The target is a CspA family cold shock protein from Rhodobacterales, possibly just one domain of it. Its site is a sheet face of exposed aromatic side chains, bordered by charged and polar residues.

Target sequence: MNKLATLSLAQPTSQKGMVKWFDSTRGFGFVVIDGVETDFLLHQNVLHGFGRTSIAEGSGVEFAYQSTDNGYKITELFSITPPQIDVSRAPEVEPDIVFEERVPARVKWFDPAKGYGFVNQFGSAEDIFVGIAILRKSMLGELQSGDALCIQIAETDGRKSVFSVHDWC

The starting design is an 86-residue minibinder: MKLVEVDDEEKGLRVQVYLFLNDDGEYLLYIRPLKYDEYYGTYQDAEPPIEKKLDIDQDEMDKVFNKIKKFLEENGIEGFIKEFNR

The two are predicted to dock like this:
């Protein structure tokens, strides 16, 4: 006759943090925990164990880690919460200028994990910021490097960003 | 893992510098240039990150990182980025 042993449940130590950034091209990034001064290495191999190849900046994560002589590294993910992209959240200031002219531009790069990228006007090397919130307002799909866009530019304190994206110039 | 973050508030520049051992067994110096975007009120990636593989041992991490921090302090963010983009 088997006696059922009273199990002492040792809960695995898990932590909750937020993805600070992840470089999908290089396959690593870092996670932060509020009030903890060090960052936790998140390698692509751990994402593969969870069934992913990338993770968005601002994602909530529940994870296990190990301390090494070289710092902390994540060993396992238990859950991923999508980042809150607050599309109702307006930019914190009104732009100084919104240029009414629609101008052609080309996507330099856009990183879906970061939720932003940069574009250049034709004939200019100046980087103009584009955020995912603008894409959602314009009902556009995912941007690819080299895509041609028609944009309106906003300028604040001498720095340019995409104000809006249009189907035509 | 070693980390330093430096702001130049006058120019709206920030750089984040990591030195860490990757899972592949390589020591990486990873440099994230950032720029403050007044429209969004946050620092955003300003240009592609810079990655350097360093041929160092664990015992050398503190010494190497202290030299990197001193170079950053002496040259400022723009000088630092220019040097490591060579």
């Amino acid at each position: 006759m088997n006696k059922l042993a009273t199990l002492s449940l040792a809960q695995p130590t898990s932590q909750k943090g937020m993805v600070k950034w992840f470089d999908s091209t290089r396959g690593f990034g870092f996670v932060v925990i509020d009030g903890v001064e060090t960052d936790f290495l998140l390698h692509q191999n751990v994402l593969h164990g969870f069934g992913r190849t990338s993770i968005a900046e601002g994602s909530g994560v529940e994870f296990a880690y190990q301390s090494t002589d070289n710092g902390y590294k994540i060993t396992e993910l238990f859950s991923i919460t999508p980042p809150q992209i607050d599309v109702s959240r307006a930019p914190e200031v009104e732009p100084d200028i919104v240029f009414e002219e629609r101008v052609p531009a080309r996507v330099k790069w856009f990183d879906p994990a970061k939720g932003y990228g940069f574009v250049n006007q034709f004939g200019s090397a100046e980087d103009i910021f584009v955020g995912i919130a603008i894409l959602r307002k314009s009902m556009l799909g995912e941007l690819q490097s080299g895509d041609a866009l028609c944009i309106q530019i906003a300028e604040t304190d001498g720095r340019k960003s995409v104000f809006s994206v249009h189907d035509w110039c | 893992m070693k980390l330093v973050e430096v702001d130049d508030e006058e120019k709206g520049l920030r750089v984040q510098v990591y030195l860490f051992l990757n899972d592949d067994g390589e020591y990486l110096l990873y440099i994230r240039p950032l720029k403050y975007d007044e429209y969004y009120g946050t620092y955003q990636d300003a240009e592609p990150p810079i990655e350097k593989k360093l041929d160092i041992d664990q015992d050398e991490m503190d010494k190497v990182f202290n030299k990197i921090k001193k170079f950053l302090e002496e040259n400022g963010i723009e000088g630092f980025i220019k040097e490591f983009n060579r």

All structures here are computed, and the effect of each swap is inferred from a prediction of the interface rather than measured. Each variant is made from and compared with the reference, the best design so far. Swapped residues belong to the binder, and the partners they touch belong to the target.

What comes of swapping aspartate 23 to glutamate and glutamate 51 to histidine? The loop residue Asp23 touches target His43 and forms a salt bridge with Lys73, while Glu51 pairs with Arg26.

Computed binding goes up, and this variant becomes the reference. Glu23 keeps both partners, while His51 rests against Arg26 without a salt bridge. The longer acid may reach Lys73 more comfortably, but either swap could be responsible.

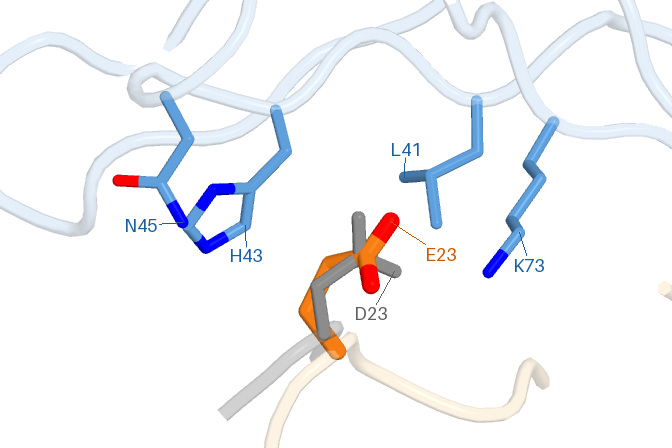
Aspartate 23 to glutamate, with the old side chain gray, the new one orange, and target residues including His43 and Lys73 blue. Each close-up shows one of several predicted models, with close polar atoms joined by dashes; some don't hold up in repeat predictions, and the text doesn't count them.

Binder Arg32, in the third strand, lies against target Trp21, and Gly41 grazes Glu92. How do arginine 32 to methionine and glycine 41 to tyrosine fare?

They are predicted to weaken binding. Met32 still meets Trp21, and Tyr41 finds no lasting partner. Arginine's flat, positive tip may suit the indole ring better, though the tyrosine could also cost something.

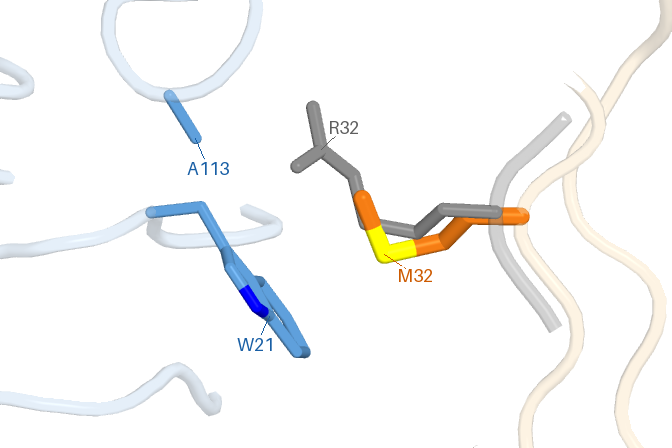
Arginine 32 to methionine, with target Trp21 and Ala113.

What about arginine 32 to alanine, at that same Trp21 contact, with glutamate 38 to alanine, in a loop that brushes target Val93?

Computed binding falls sharply, and no reliable bound arrangement emerges. Lost cover for Trp21 is a plausible cause, since Glu38 has so little contact to give up.

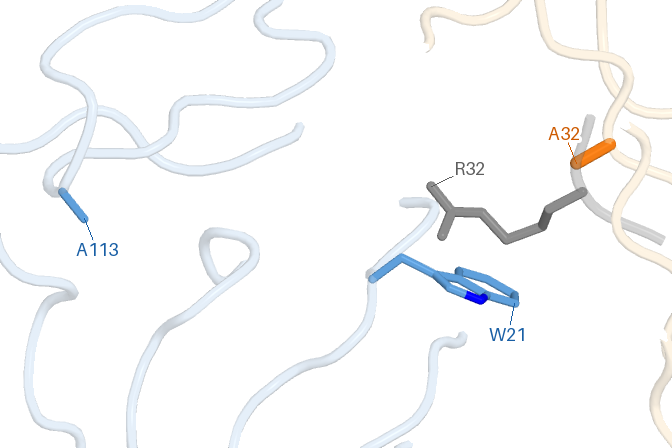
Arginine 32 to alanine, with target Trp21 and Ala113.

With Glu38 still skimming Val93 and His51 against Arg26, what follows from glutamate 38 to lysine and histidine 51 to serine?

The pair is predicted to strengthen binding and is carried forward. The binder shifts, with Ser51 still touching Arg26 and Lys38 holding no stable contact. These contacts do not explain the gain.

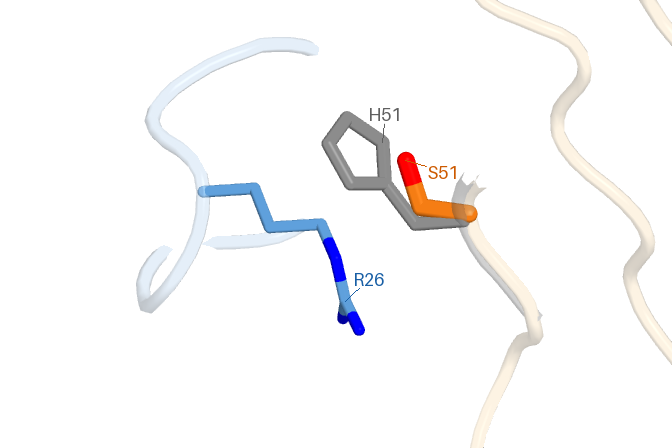
Histidine 51 to serine beside target Arg26, with the old binder overlaid on the new pose.

How does a variant do with asparagine 22 to aspartate, glutamate 23 to aspartate, serine 51 to glutamate and methionine 61 to isoleucine? Asn22 grazes target Phe28 and His43, Glu23 holds His43 and Lys73, Ser51 meets Arg26, and Met61 brushes Asn70.

Computed binding goes down. Asp23 and Glu51 form salt bridges with Lys73 and Arg26, and Ile61 touches Asn70, but Asp22 has no partner. Glu51 also sits near the target's own Asp23, so repulsion may offset its new bridge.

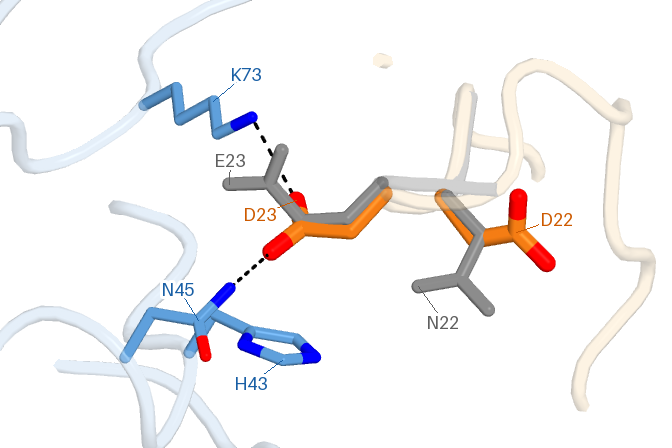
Glutamate 23 to aspartate and asparagine 22 to aspartate, overlaid near target His43 and Lys73.

Binder Leu21 touches target Asn70, while Arg32 lies on Trp21 and now pairs with Glu57. What do leucine 21 to tyrosine and arginine 32 to threonine do?

They are predicted to weaken binding greatly. Tyr21 keeps the Asn70 contact, but Thr32 loses both partners, which again suggests that position 32 needs a long side chain.

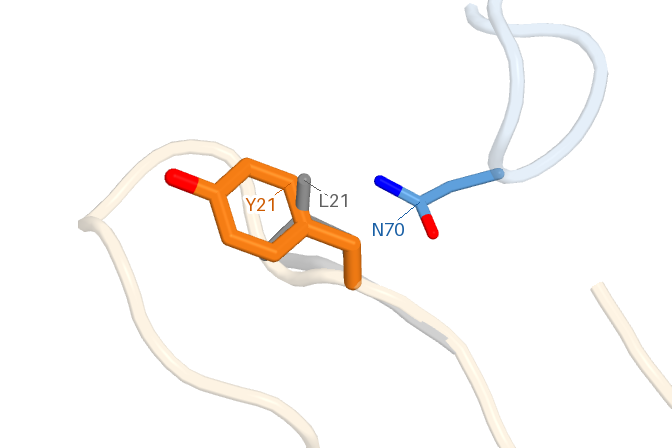
Leucine 21 to tyrosine, overlaid beside target Asn70.

What is the effect of glutamine 16 to tyrosine with phenylalanine 80 to alanine? Gln16, in the second strand, only just reaches target Lys20 and Trp21, and the helical Phe80 has no regular partner.

Computed binding drops, although Tyr16 settles against Lys20. Removing a large ring might disturb the binder's own packing, but the contacts leave the cause open.

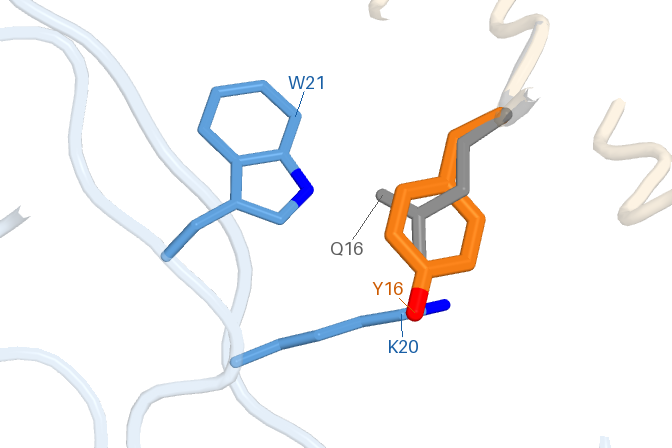
Glutamine 16 to tyrosine, overlaid near target Lys20 and Trp21.

Binder Tyr27 hydrogen-bonds to target Asn70, and Ser51 sits against Arg26. Where do tyrosine 27 to serine and serine 51 to aspartate lead?

The swaps are predicted to weaken binding. Ser27 no longer reaches Asn70, and binder Tyr30 loses its packing against target Asp23. Asp51 gains a salt bridge with Arg26, apparently too little to compensate.

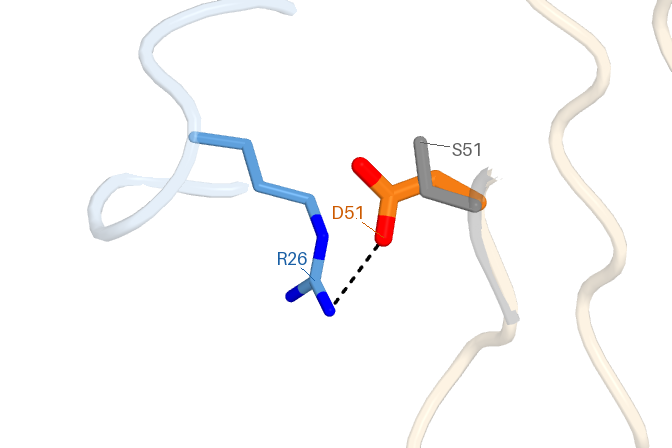
Serine 51 to aspartate, overlaid beside target Arg26.

In the fourth strand, Tyr43 has no consistent target contact and Asp45 lies near target Glu57. What happens with tyrosine 43 to tryptophan and aspartate 45 to leucine?

Computed binding rises, making this the reference. Neither new residue engages the target steadily, and the shifted binder loses the bridge from Arg32 to Glu57. Relief of repulsion between the two acids may help, though the tryptophan's share is unknown.

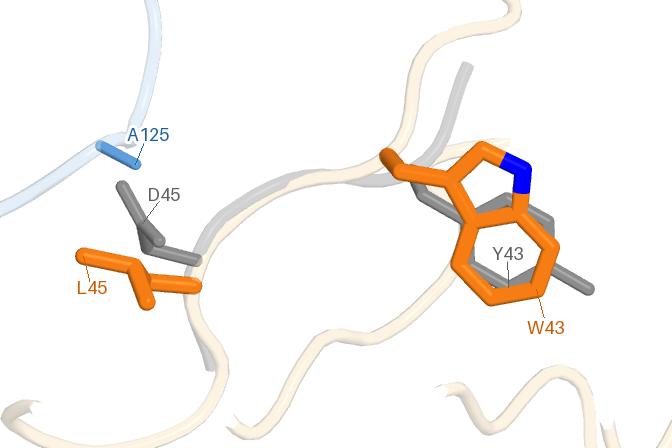
Aspartate 45 to leucine and tyrosine 43 to tryptophan, overlaid, with target Ala125.

What of tyrosine 18 to aspartate with leucine 45 to methionine? Tyr18 lies against target Trp21 and Phe30 and hydrogen-bonds to Lys20, Trp21 and Asp39, whereas Leu45 has no fixed partner.

Computed binding goes down steeply, and the binder cannot be placed with confidence. Position 18 is the likelier cause, since aspartate removes a ring from an aromatic patch and would put negative charge near Asp39.

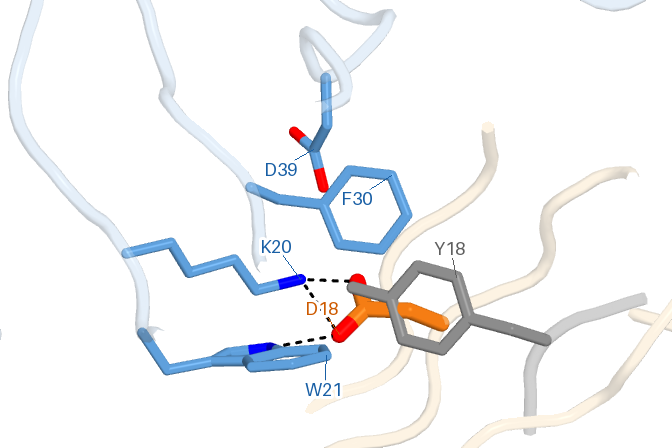
Tyrosine 18 to aspartate, with target Lys20, Trp21, Phe30 and Asp39.

Binder Gln16 skims target Lys20 and Trp21, while Tyr30 nestles among Trp21, Arg26 and Phe28 and hydrogen-bonds to target Asp23. How do glutamine 16 to leucine and tyrosine 30 to isoleucine compare?

They are predicted to weaken binding severely, leaving the complex's geometry uncertain. Isoleucine offers neither a flat ring nor a hydroxyl, so hydrophobicity alone probably does not satisfy this spot.

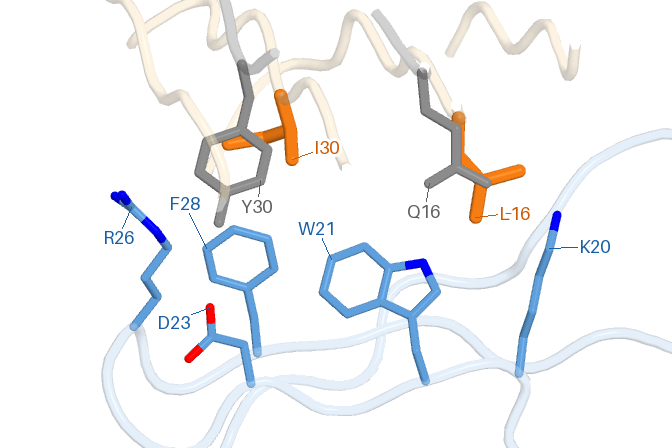
Tyrosine 30 to isoleucine and glutamine 16 to leucine, with target Lys20, Trp21, Asp23, Arg26 and Phe28.

What if tyrosine 30 to asparagine, in that same cluster, accompanies glutamate 23 to tyrosine, at the His43 and Lys73 contact?

Computed binding is far lower. Tyr23 hydrogen-bonds to the backbone of Leu41 and Ile74 but gives up the salt bridge, and Asn30 retains only Phe28. Both losses may matter.

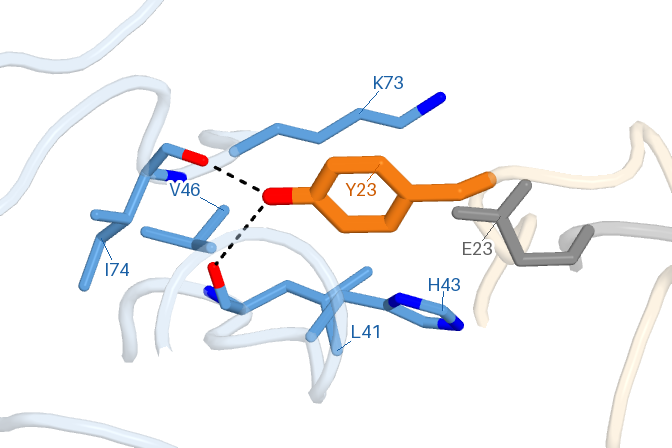
Glutamate 23 to tyrosine, with target Leu41, His43, Lys73 and Ile74.

What results from leucine 3 to glutamine, glutamine 16 to tyrosine, lysine 38 to glutamate and phenylalanine 80 to alanine? Leu3 brushes target Lys20 and Asp39, Gln16 brushes Lys20 and Trp21, and the other two lack lasting contacts.

Together they are predicted to strengthen binding, and all four enter the reference. Gln3 hydrogen-bonds to Asp39 and to the backbone of Glu37 and Asp39, while Tyr16 covers Lys20 and Trp21. The swaps at 16 and 80 lose ground as a pair in an earlier reference, so glutamine's fit to this polar loop is an appealing, though unproven, explanation.

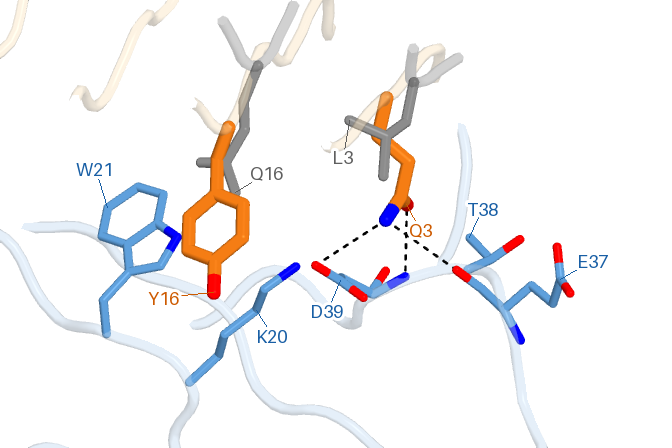
Leucine 3 to glutamine and glutamine 16 to tyrosine, with target Lys20, Trp21, Glu37, Thr38 and Asp39.

With Gln3 gripping that loop and Ser51 against Arg26, what do glutamine 3 to asparagine and serine 51 to glutamate bring?

Computed binding declines. Asn3 keeps a hydrogen bond to Asp39 but loses those to the backbone, probably because it is shorter. Glu51 pairs with Arg26, again with no net benefit to the variant.

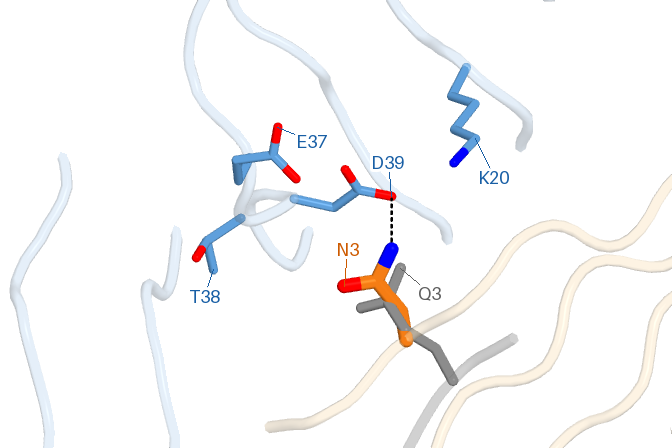
Glutamine 3 to asparagine, with target Glu37, Thr38 and Asp39.

Binder Leu28 rests on target Phe28, and Leu45 has no settled contact. How do leucine 28 to lysine and leucine 45 to aspartate turn out?

They are predicted to weaken binding by a wide margin. Lys28 lets go of Phe28, and Asp45 merely grazes Lys114. Trading a hydrophobic contact for a charge that is costly to bury is the likely problem.

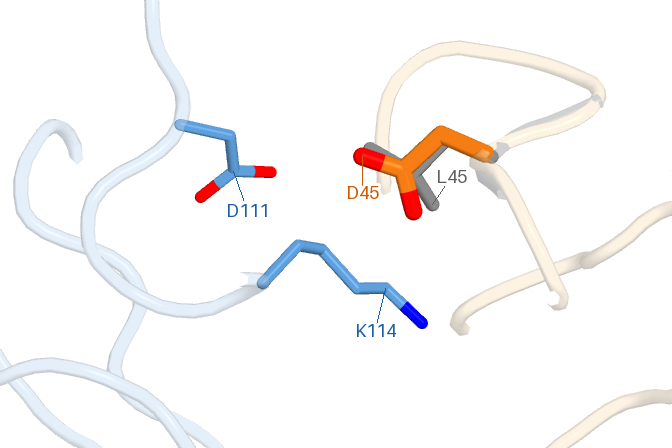
Leucine 45 to aspartate, overlaid near target Asp111 and Lys114.

What do tyrosine 16 to valine and glutamate 23 to asparagine change, given that Tyr16 covers target Lys20 and Trp21 and Glu23 holds His43 and Lys73?

Computed binding plunges. Val16 loses its contacts, Asn23 keeps His43 without the salt bridge, and binder Gln3 loosens its hold. Lost reach and lost charge may both contribute.

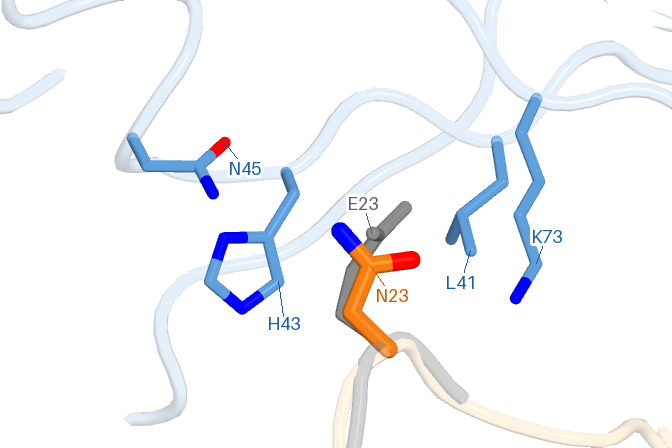
Glutamate 23 to asparagine, overlaid near target His43 and Lys73.

The best design is the variant that introduces Gln3, with computed binding far above the start. It differs from the starting binder by Gln3, Tyr16, Glu23, Trp43, Leu45, Ser51 and Ala80.

Final sequence: MKQVEVDDEEKGLRVYVYLFLNEDGEYLLYIRPLKYDEYYGTWQLAEPPISKKLDIDQDEMDKVFNKIKKFLEENGIEGAIKEFNR

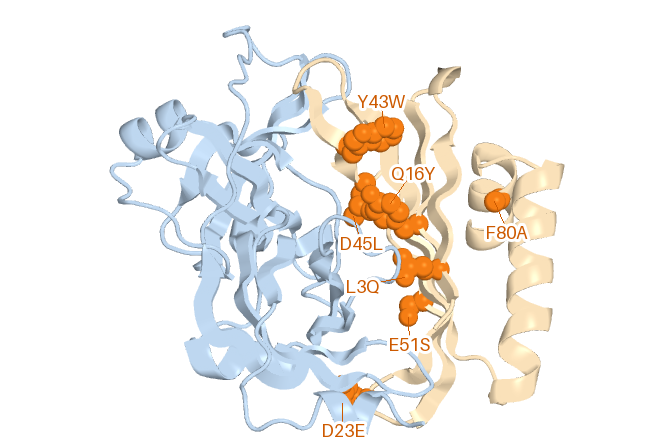
The final complex, with the target pale blue, the binder pale orange, and side chains that differ from the start as orange spheres.

The predictions favor a binder that covers the target's Trp21, Phe28 and Phe30 with rings and hydrophobic side chains: hydrogen-bonding tyrosines at binder positions 18 and 30, leucine at 28 and the untested phenylalanine at 20, with arginine at 32 alongside. Around this center they favor glutamine at 3 for the target's Asp39 loop, tyrosine at 16 in its company, glutamate at 23 for target Lys73, and neutral residues at 45 and 51. They disfavor shrinking the central side chains, putting charge at 18 or 28, and adding an acid at 51 merely to pair with target Arg26. Because every variant combines swaps, each preference remains an inference.